Designing a minibinder for a putative transcriptional regulator from Pseudomonas sp. GM50

The site on this target, a putative transcriptional regulator from Pseudomonas sp. GM50, poses a problem of mixed chemistry. Its largely helical surface sets phenylalanines, isoleucines and leucines beside arginines and lysines, so a binder has to cover nonpolar patches while accommodating the charges next to them. All structures and binding effects described here come from computation, not measurement.

Target sequence: MSKPTKHAAEDPASIQIAFNTSFQAIAHPLRRKILEWLKDPRLYFPNQEYGHDLGVCAGQITQRCGLPQSTVSSHLAVLKKAHFLDLQIVGPAHFLRRNEEEIERFKACIANQLLP

Starting binder, 93 residues: GEEEFEEEIDEEAEEELEELERSFRRNEDYYFDRVLKKAKKKGLKNLKELVDYLLEGYDDDESLDFLMFLVFLKQNNGDAFEKFARKIEELNQ

A model of the two together, with the target as the first chain:
């Protein structure tokens, strides 16, 4: 049997694993809220010292969550693993922003699962 | 170490999804009713319109719950999913 494509990740098991990782990422209400807040950083993080061009500092996200830093870091790690967030490090600061391309790909995957 | 910490995070995320899926299974009729009520309230005529509507509200908790429920239903009870899709069309005829 020939394999005419270059994409190793097109087999059904690999696609299902990636899809499940994305669903795990949004299964928790707090992670959904973090994604919502990062859609409008100027609204939800108005006191960020360095502006919002790179996204939002992890510390600002932690402060808004009102939870221990280790708990919020774990939620951010889940979102990064799903590629819903991009991390940029500038000196000691860790900036998080939405990966809109990956979020749109996931939405397209949902549509493909549900619609003929 | 870091490997143990990463495994702990992965396990927690997996457990969170599994618990949500158990909730969908235990409360299937409740989720059916909520999704159908939303479709009726918004005048959505078929499955495509419903899915498009929910994806437009992707960041909204209710929309994500409904999308996750529909995917769960499609993957675990395809017959029920197809009956649901036909029910939407019947509601708006």
């Amino acid at each position: 049997m020939s394999k005419p494509t270059k994409h190793a990740a097109e087999d059904p098991a690999s696609i299902q694993i990636a899809f499940n990782t994305s669903f795990q990422a949004i299964a928790h209400p707090l992670r959904r809220k973090i994604l919502e807040w990062l859609k409008d950083p100027r609204l939800y993080f108005p006191n960020q010292e360095y502006g919002h061009d790179l996204g939002v500092c992890a510390g600002q996200i932690t402060q808004r969550c009102g939870l221990p830093q280790s708990t919020v870091s774990s939620h951010l790690a889940v979102l990064k693993k799903a590629h819903f967030l991009d991390l940029q490090i500038v000196g000691p600061a860790h900036f998080l922003r939405r990966n809109e391309e990956e979020i749109e790909r996931f939405k397209a995957c949902i549509a493909n699962q549900l619609l003929p | 170490g870091e490997e143990e910490f990463e495994e702990e995070i992965d396990e927690e995320a997996e457990e969170e999804l599994e618990e949500l899926e158990r909730s969908f299974r235990r409360n299937e009729d409740y989720y059916f009713d909520r999704v159908l009520k939303k479709a009726k309230k918004k005048g959505l005529k078929n499955l495509k319109e419903l899915v498009d509507y929910l994806l437009e509200g992707y960041d909204d908790d209710e929309s994500l719950d409904f999308l996750m429920f529909l995917v769960f239903l499609k993957q675990n009870n395809g017959d029920a999913f197809e009956k649901f899709a036909r029910k939407i069309e019947e509601l708006n005829q």

Each step makes one or more substitutions in the template, the best binder up to that point, and is compared with it.

Step 1 changes leucine 67 to tyrosine, and the predicted interaction with the target is undermined. In the binder's third helix, Leu67 only grazes target Ile110 and Leu114, whereas tyrosine rests against Ile110. The contacts do not explain the loss, though a bulky ring with a hydroxyl may sit poorly in these nonpolar surroundings.

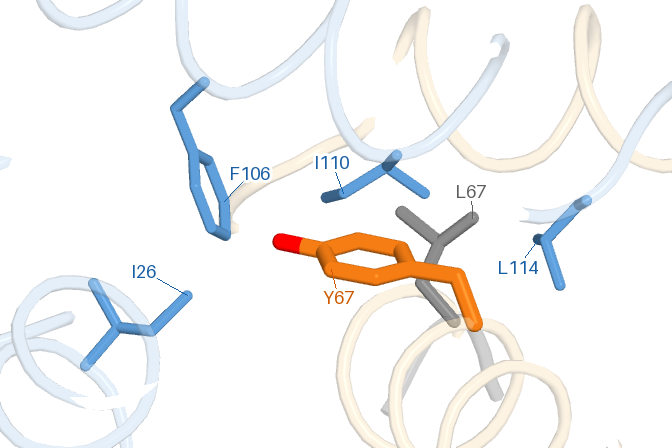
Leucine 67 to tyrosine near target Ile26, Phe106, Ile110 and Leu114, with the old side chain gray, the new one orange and target residues blue. The close-ups each come from a single predicted structure, whose polar contacts are dashed; the discussion ignores those that don't recur across predictions.

Step 2 tests leucine 17 to asparagine, leucine 64 to valine and lysine 74 to arginine. The predicted verdict is a large loss. In the first helix, Leu17 covers target Phe23, Gln24 and Ala27, but asparagine keeps only Gln24. In the third, Val64 still meets target Arg32, and Arg74 preserves the hydrogen bond to the backbone of target Gln113. Binder Ala13 and Leu20 also lose their contacts, which suggests a shifted first helix, but no one substitution can be blamed.

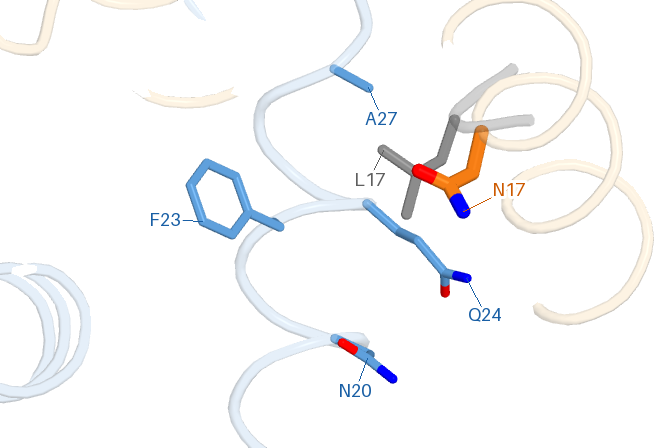
Leucine 17 to asparagine, with target Asn20, Phe23, Gln24 and Ala27.

The step 3 variant, with leucine 55 to methionine, aspartate 59 to proline and leucine 64 to phenylalanine, is predicted to bind worse. Met55, in the second helix, keeps target Lys107 and Ile110 and adds Ala111, but the backbone hydrogen bond to Lys107 goes. Phe64 extends to target Ile26 and Ala27. In the loop, proline cannot replace the salt bridges from Asp59 to target Lys39 and Arg98, a plausible cost that this combination does not isolate.

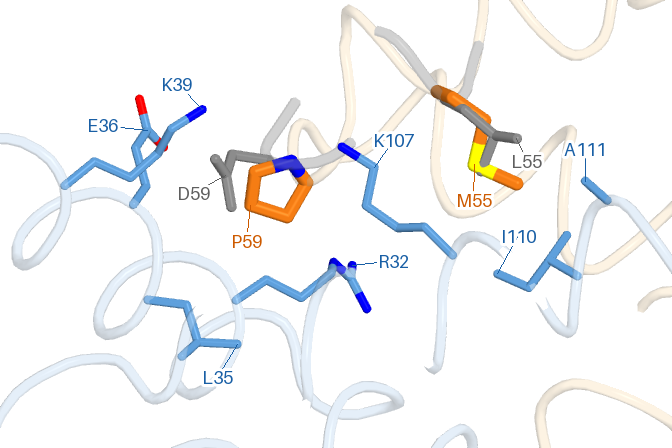
Leucine 55 to methionine and aspartate 59 to proline, with target Arg32, Glu36, Lys39, Lys107, Ile110 and Ala111.

Once glutamate 12 is changed to methionine in step 4, the modelled interaction is strengthened. Glu12, in the first helix, has no lasting contact with the target. Methionine lies against target Ser74, and nearby binder Ile9 picks up target Ala77. A flexible, uncharged side chain probably covers this surface more easily than a carboxylate, which prefers to stay in water. This variant becomes the template.

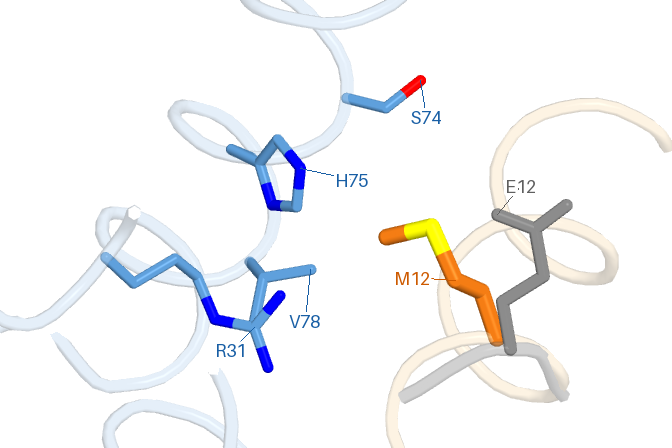
Glutamate 12 to methionine, with target Arg31, Ser74, His75 and Val78.

Step 5 tries methionine 68 to tryptophan, and the computed result is a large loss. From the third helix, Met68 reaches target Phe23, Ile26 and Ala27. Tryptophan gives up Ile26, while binder Leu17 and Leu20 both lose target Ala27. The rigid indole seems too large for this spot and may push the first helix away.

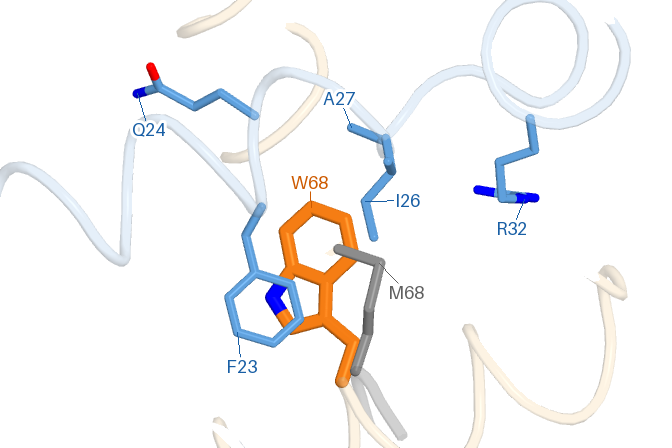
Methionine 68 to tryptophan, with target Phe23, Gln24, Ile26, Ala27 and Arg32.

With glutamate 16 to methionine, leucine 64 to methionine and phenylalanine 81 to leucine, the step 6 variant is expected to bind worse. Met16, in the first helix, stays against target His28 but cannot form the glutamate's salt bridge to target Arg31. Met64 adds target Ile26, and Leu81, in the fourth helix, retains target Leu114. Binder Asp59 also loses target Arg98. The missing charge pairs are a likely cause, although the substitutions cannot be separated.

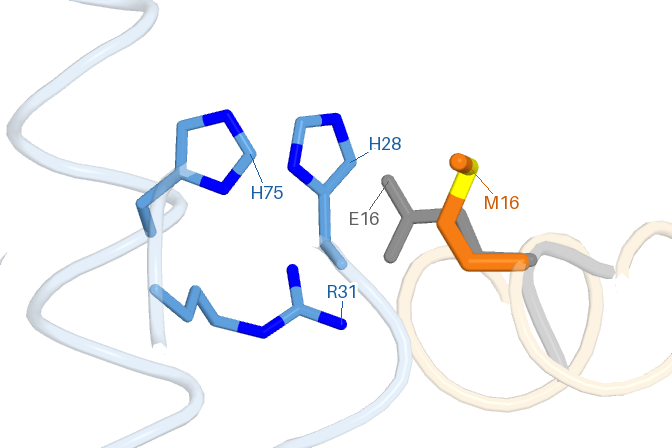
Glutamate 16 to methionine, with target His28, Arg31 and His75.

After glutamate 14 is changed to arginine in step 7, the predicted interaction stays about the same. Either side chain merely brushes target Gln24 from the first helix, so the position is probably too peripheral for its charge to matter. The template is unchanged.

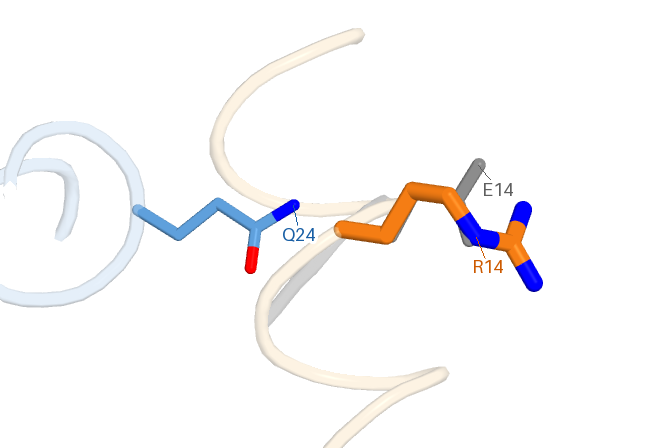
Glutamate 14 to arginine, with target Gln24.

Step 8 combines leucine 55 to tryptophan, valine 71 to leucine and glutamine 75 to alanine. The predicted verdict is a large loss. Trp55 gains target Phe106 but loses Ala111 and the backbone hydrogen bond to Lys107. In the third helix, Leu71 adds target Ile110, and Ala75 drops the glutamine's faint contacts. Binder Tyr58 comes away from target Ile103 and Phe106, so the enlarged side chains may be crowding their neighbors.

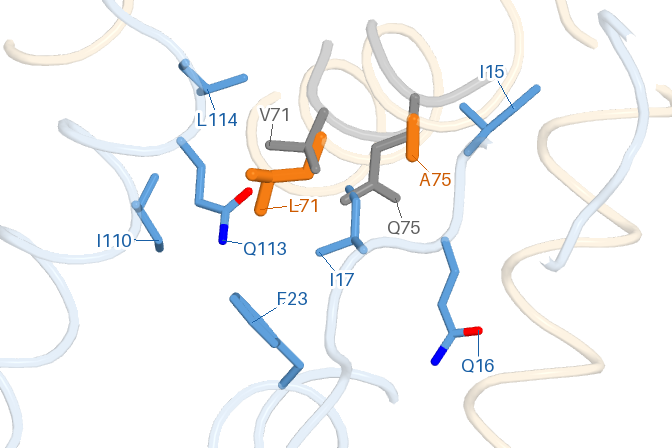
Valine 71 to leucine and glutamine 75 to alanine, with target Gln16, Phe23, Ile110, Gln113 and Leu114.

For the glutamate 16 to arginine variant of step 9, modelled binding is far worse. Arginine hydrogen bonds to the backbone of target Ala27 and lies along His28 and Pro29, but the salt bridge to target Arg31 is gone. The new contacts apparently cannot make up for placing a positive charge where a negative one had a partner.

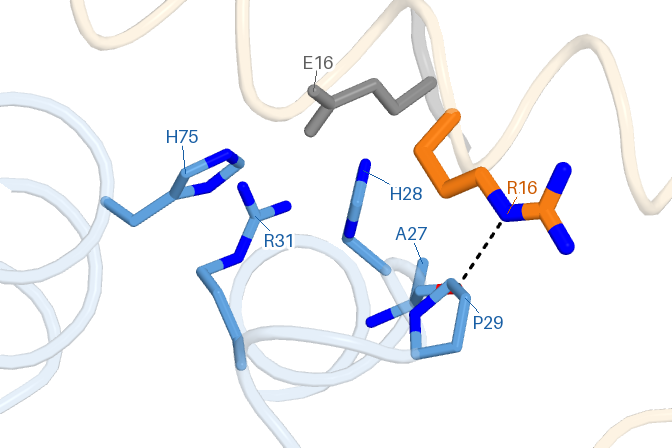
Glutamate 16 to arginine, with target Ala27, His28, Pro29, Arg31 and His75.

When step 10 changes leucine 55 to tyrosine, the predicted interaction is weakened. Tyrosine keeps the contact and backbone hydrogen bond with target Lys107 and adds a hydrogen bond to target Glu104, but it leaves Ile110 and Ala111. An exposed hydrogen bond is probably a poor trade for leucine's close nonpolar fit.

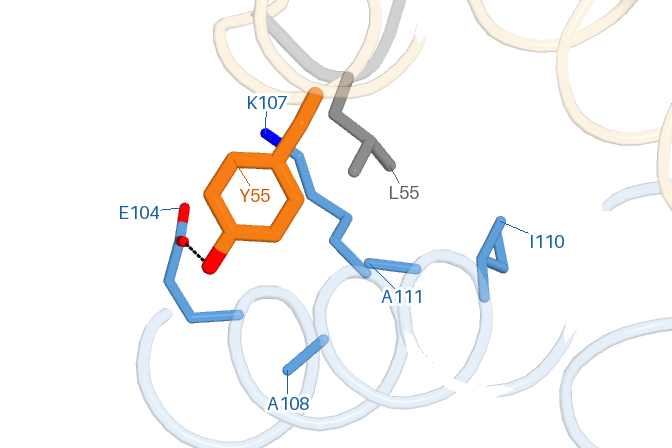
Leucine 55 to tyrosine, with target Glu104, Lys107, Ala108, Ile110 and Ala111.

Step 11 tests leucine 20 to alanine, and the computed result is a loss. Leu20, in the first helix, rests on target Ala27, which the shorter alanine does not reach. With no other contact changing, this small hydrophobic contact appears to be worth keeping.

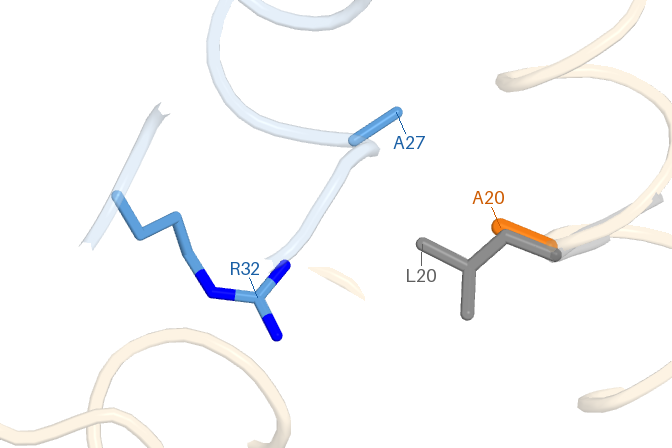
Leucine 20 to alanine, with target Ala27 and Arg32.

The step 12 variant, with glutamate 14 to arginine, glutamate 16 to aspartate and methionine 68 to leucine, is predicted to bind better. Arg14 remains marginal, and Asp16 keeps both target His28 and the salt bridge to Arg31. Leu68 holds target Phe23 and Ile26 while exchanging Ala27 for Arg32. Binder Asp61 switches its salt bridge from target Arg32 to Lys33, close to the like charge of Glu36. Since Arg14 alone is neutral, the gain probably involves the shorter acid, the branched leucine or both. All three substitutions enter the template.

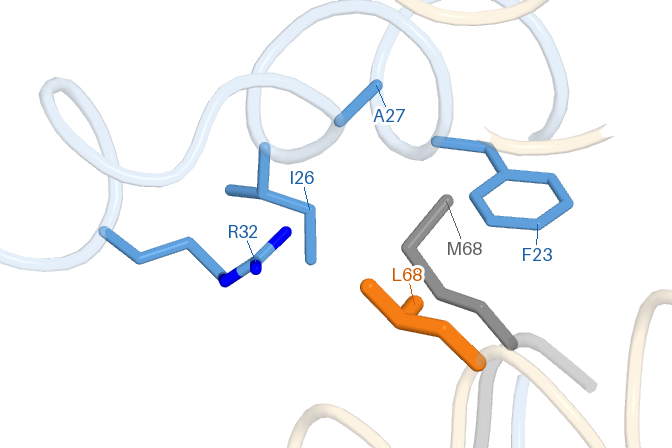
Methionine 68 to leucine, with target Phe23, Ile26, Ala27 and Arg32.

Once step 13 changes methionine 12 to histidine, aspartate 65 to tyrosine and lysine 74 to phenylalanine, the modelled interaction is undermined. His12 loses the methionine's hold on target Ser74 and His75. Tyr65, in the third helix, touches target Arg32 without the aspartate's salt bridge. Phe74 lies against target Gln113 and Leu114 but cannot donate the lysine's hydrogen bond. Each removes an interaction, so any of them could contribute.

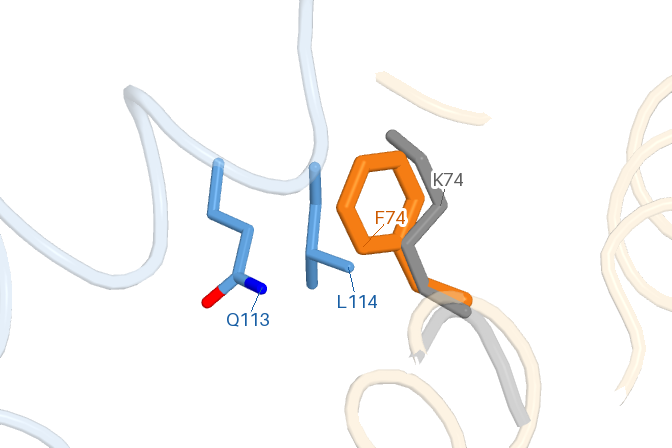
Lysine 74 to phenylalanine, with target Gln113 and Leu114.

Step 14 tries leucine 17 to serine, lysine 48 to arginine and aspartate 61 to proline. The predicted verdict is neutral, and the template stays. Ser17 keeps only target Gln24, but binder Leu20 now reaches target Phe23, perhaps compensating. Arg48, in the second helix, meets target Leu115 as lysine does. Pro61 gives up the salt bridge to target Lys33. Serine sheds the same contacts as asparagine in step 2, so those contacts alone are unlikely to explain that large loss.

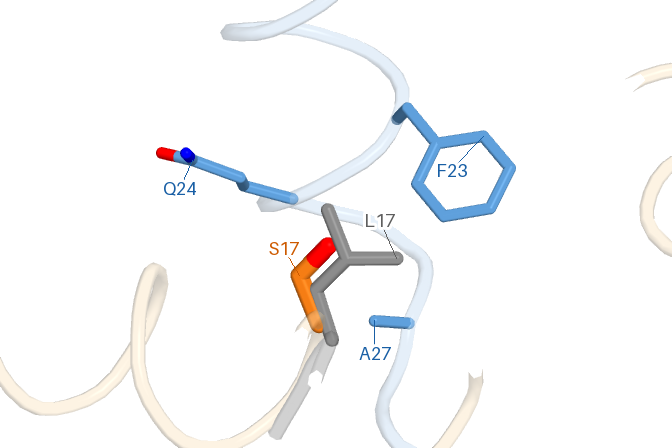
Leucine 17 to serine, with target Phe23, Gln24 and Ala27.

For step 15, with glutamate 6 to isoleucine, phenylalanine 72 to tyrosine and phenylalanine 81 to leucine, expected binding is no different. Ile6, in the first helix, settles against target Lys81, which the glutamate only skims. Tyr72, in the third, loses a faint contact with target Phe23, and Leu81 makes looser contact with target Leu114. Binder Lys74 also loses its hydrogen bond. Small gains and losses may cancel, and none of these substitutions is kept.

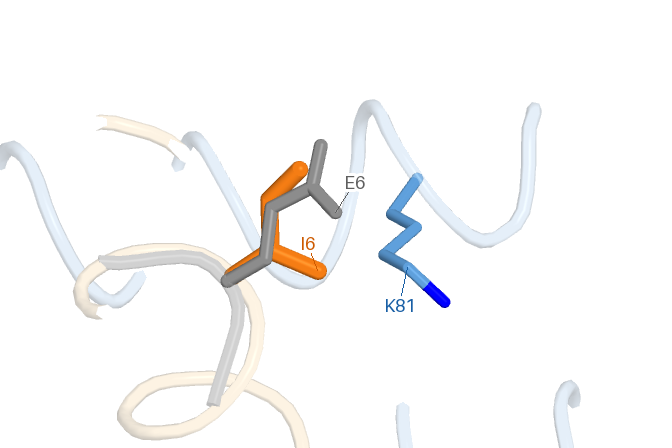
Glutamate 6 to isoleucine, with target Lys81.

With aspartate 61 to proline made alone in step 16, the predicted interaction is preserved, and the template stands. Proline removes the salt bridge to target Lys33 but also the repulsion from target Glu36, and the two effects plausibly offset each other. The position is at the start of the third helix, where proline is generally easy to accommodate.

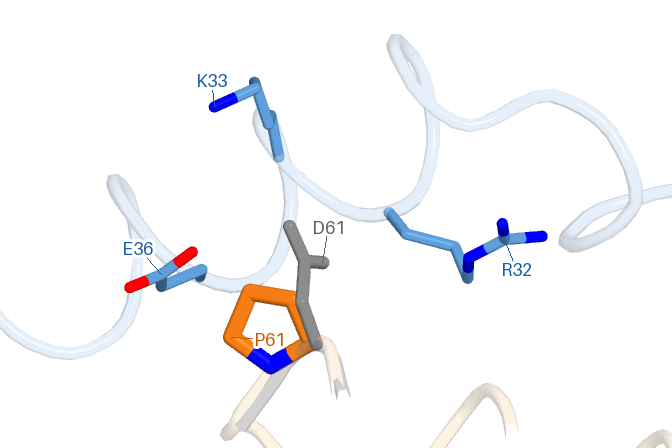
Aspartate 61 to proline, with target Arg32, Lys33 and Glu36.

Step 17 tests phenylalanine 5 to methionine, and the computed result is neutral. Phe5, early in the first helix, leans on target Ala77, while methionine finds no stable partner. This outlying contact seems to contribute little, and the substitution is not carried forward.

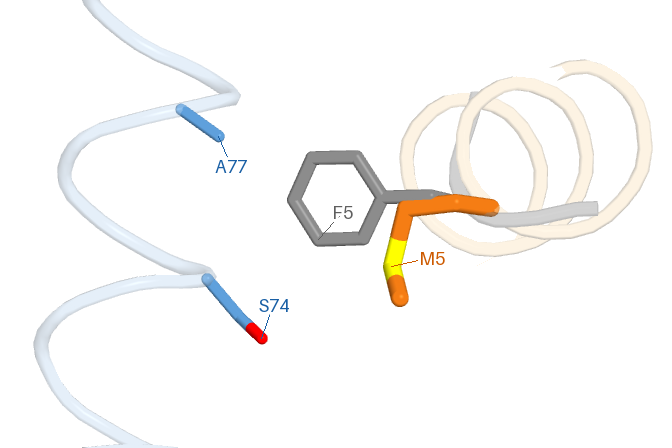
Phenylalanine 5 to methionine, with target Ser74 and Ala77.

The leucine 17 to alanine variant of step 18 is predicted to bind about as well as the template, which remains in place. Alanine still touches target Phe23 and Gln24 and loses only Ala27. The helix evidently runs close enough to the target here for a methyl group to suffice.

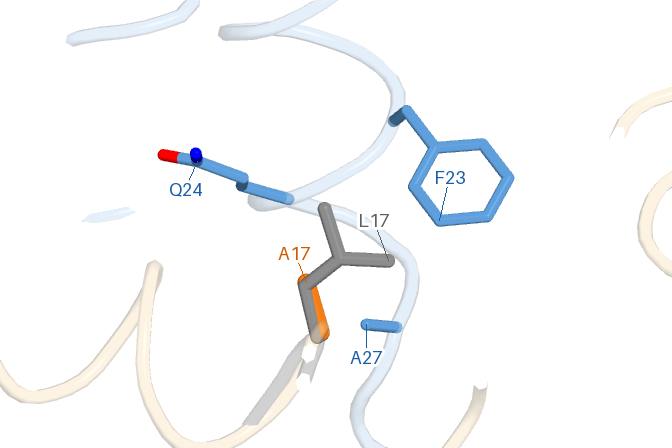
Leucine 17 to alanine, with target Phe23, Gln24 and Ala27.

Once step 19 changes leucine 17 to threonine, valine 51 to tryptophan and phenylalanine 81 to methionine, the modelled interaction is weakened. Thr17 keeps the same partners as the tolerated alanine, and Met81 only grazes target Leu114. Trp51, in the second helix, retains target Leu114 and Leu115, but binder Leu47 and Lys48 both lose Leu115. Crowding by the indole is a reasonable suspect, though it is not tested alone.

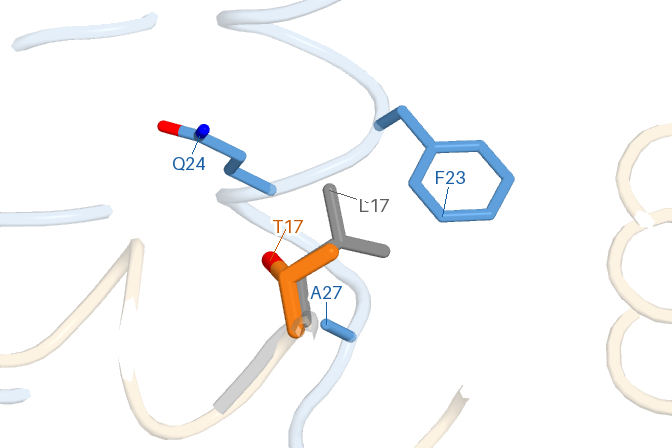
Leucine 17 to threonine, with target Phe23, Gln24 and Ala27.

The best design overall is the one from step 12, carrying glutamate 12 to methionine, glutamate 14 to arginine, glutamate 16 to aspartate and methionine 68 to leucine. It is predicted to bind better than the starting design, with a confidently modelled interface.

Final binder: GEEEFEEEIDEMAREDLEELERSFRRNEDYYFDRVLKKAKKKGLKNLKELVDYLLEGYDDDESLDFLLFLVFLKQNNGDAFEKFARKIEELNQ

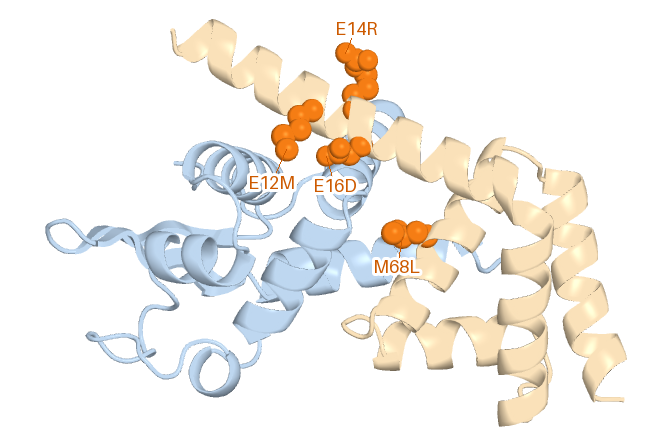
The whole final complex, with the target pale blue, the binder pale orange and the side chains that differ from the start as orange spheres.

The predictions favor medium-sized nonpolar side chains over the target's hydrophobic patches. That means binder Leu68 against target Phe23 and Ile26, Leu20 against Ala27, and Leu55 against Lys107 and Ile110, with Met12 extending the interface to target Ser74 and His75. Binder Val51 and Val71 cover target Leu114, although their substitutions are tested only in combination.

Among the charges, the clearest predicted preference is an acid at binder position 16, facing target Arg31. Binder Asp59, paired with target Lys39 and Arg98, and Asp65, paired with target Arg32, also look worth keeping, on less direct evidence. Binder positions 5, 14, 17 and 61 tolerate at least some change. The predictions argue against a positive charge at binder position 16, against trimming Leu20 to alanine, and against large aromatic rings at 55, 67 and 68, even where they bring a new contact.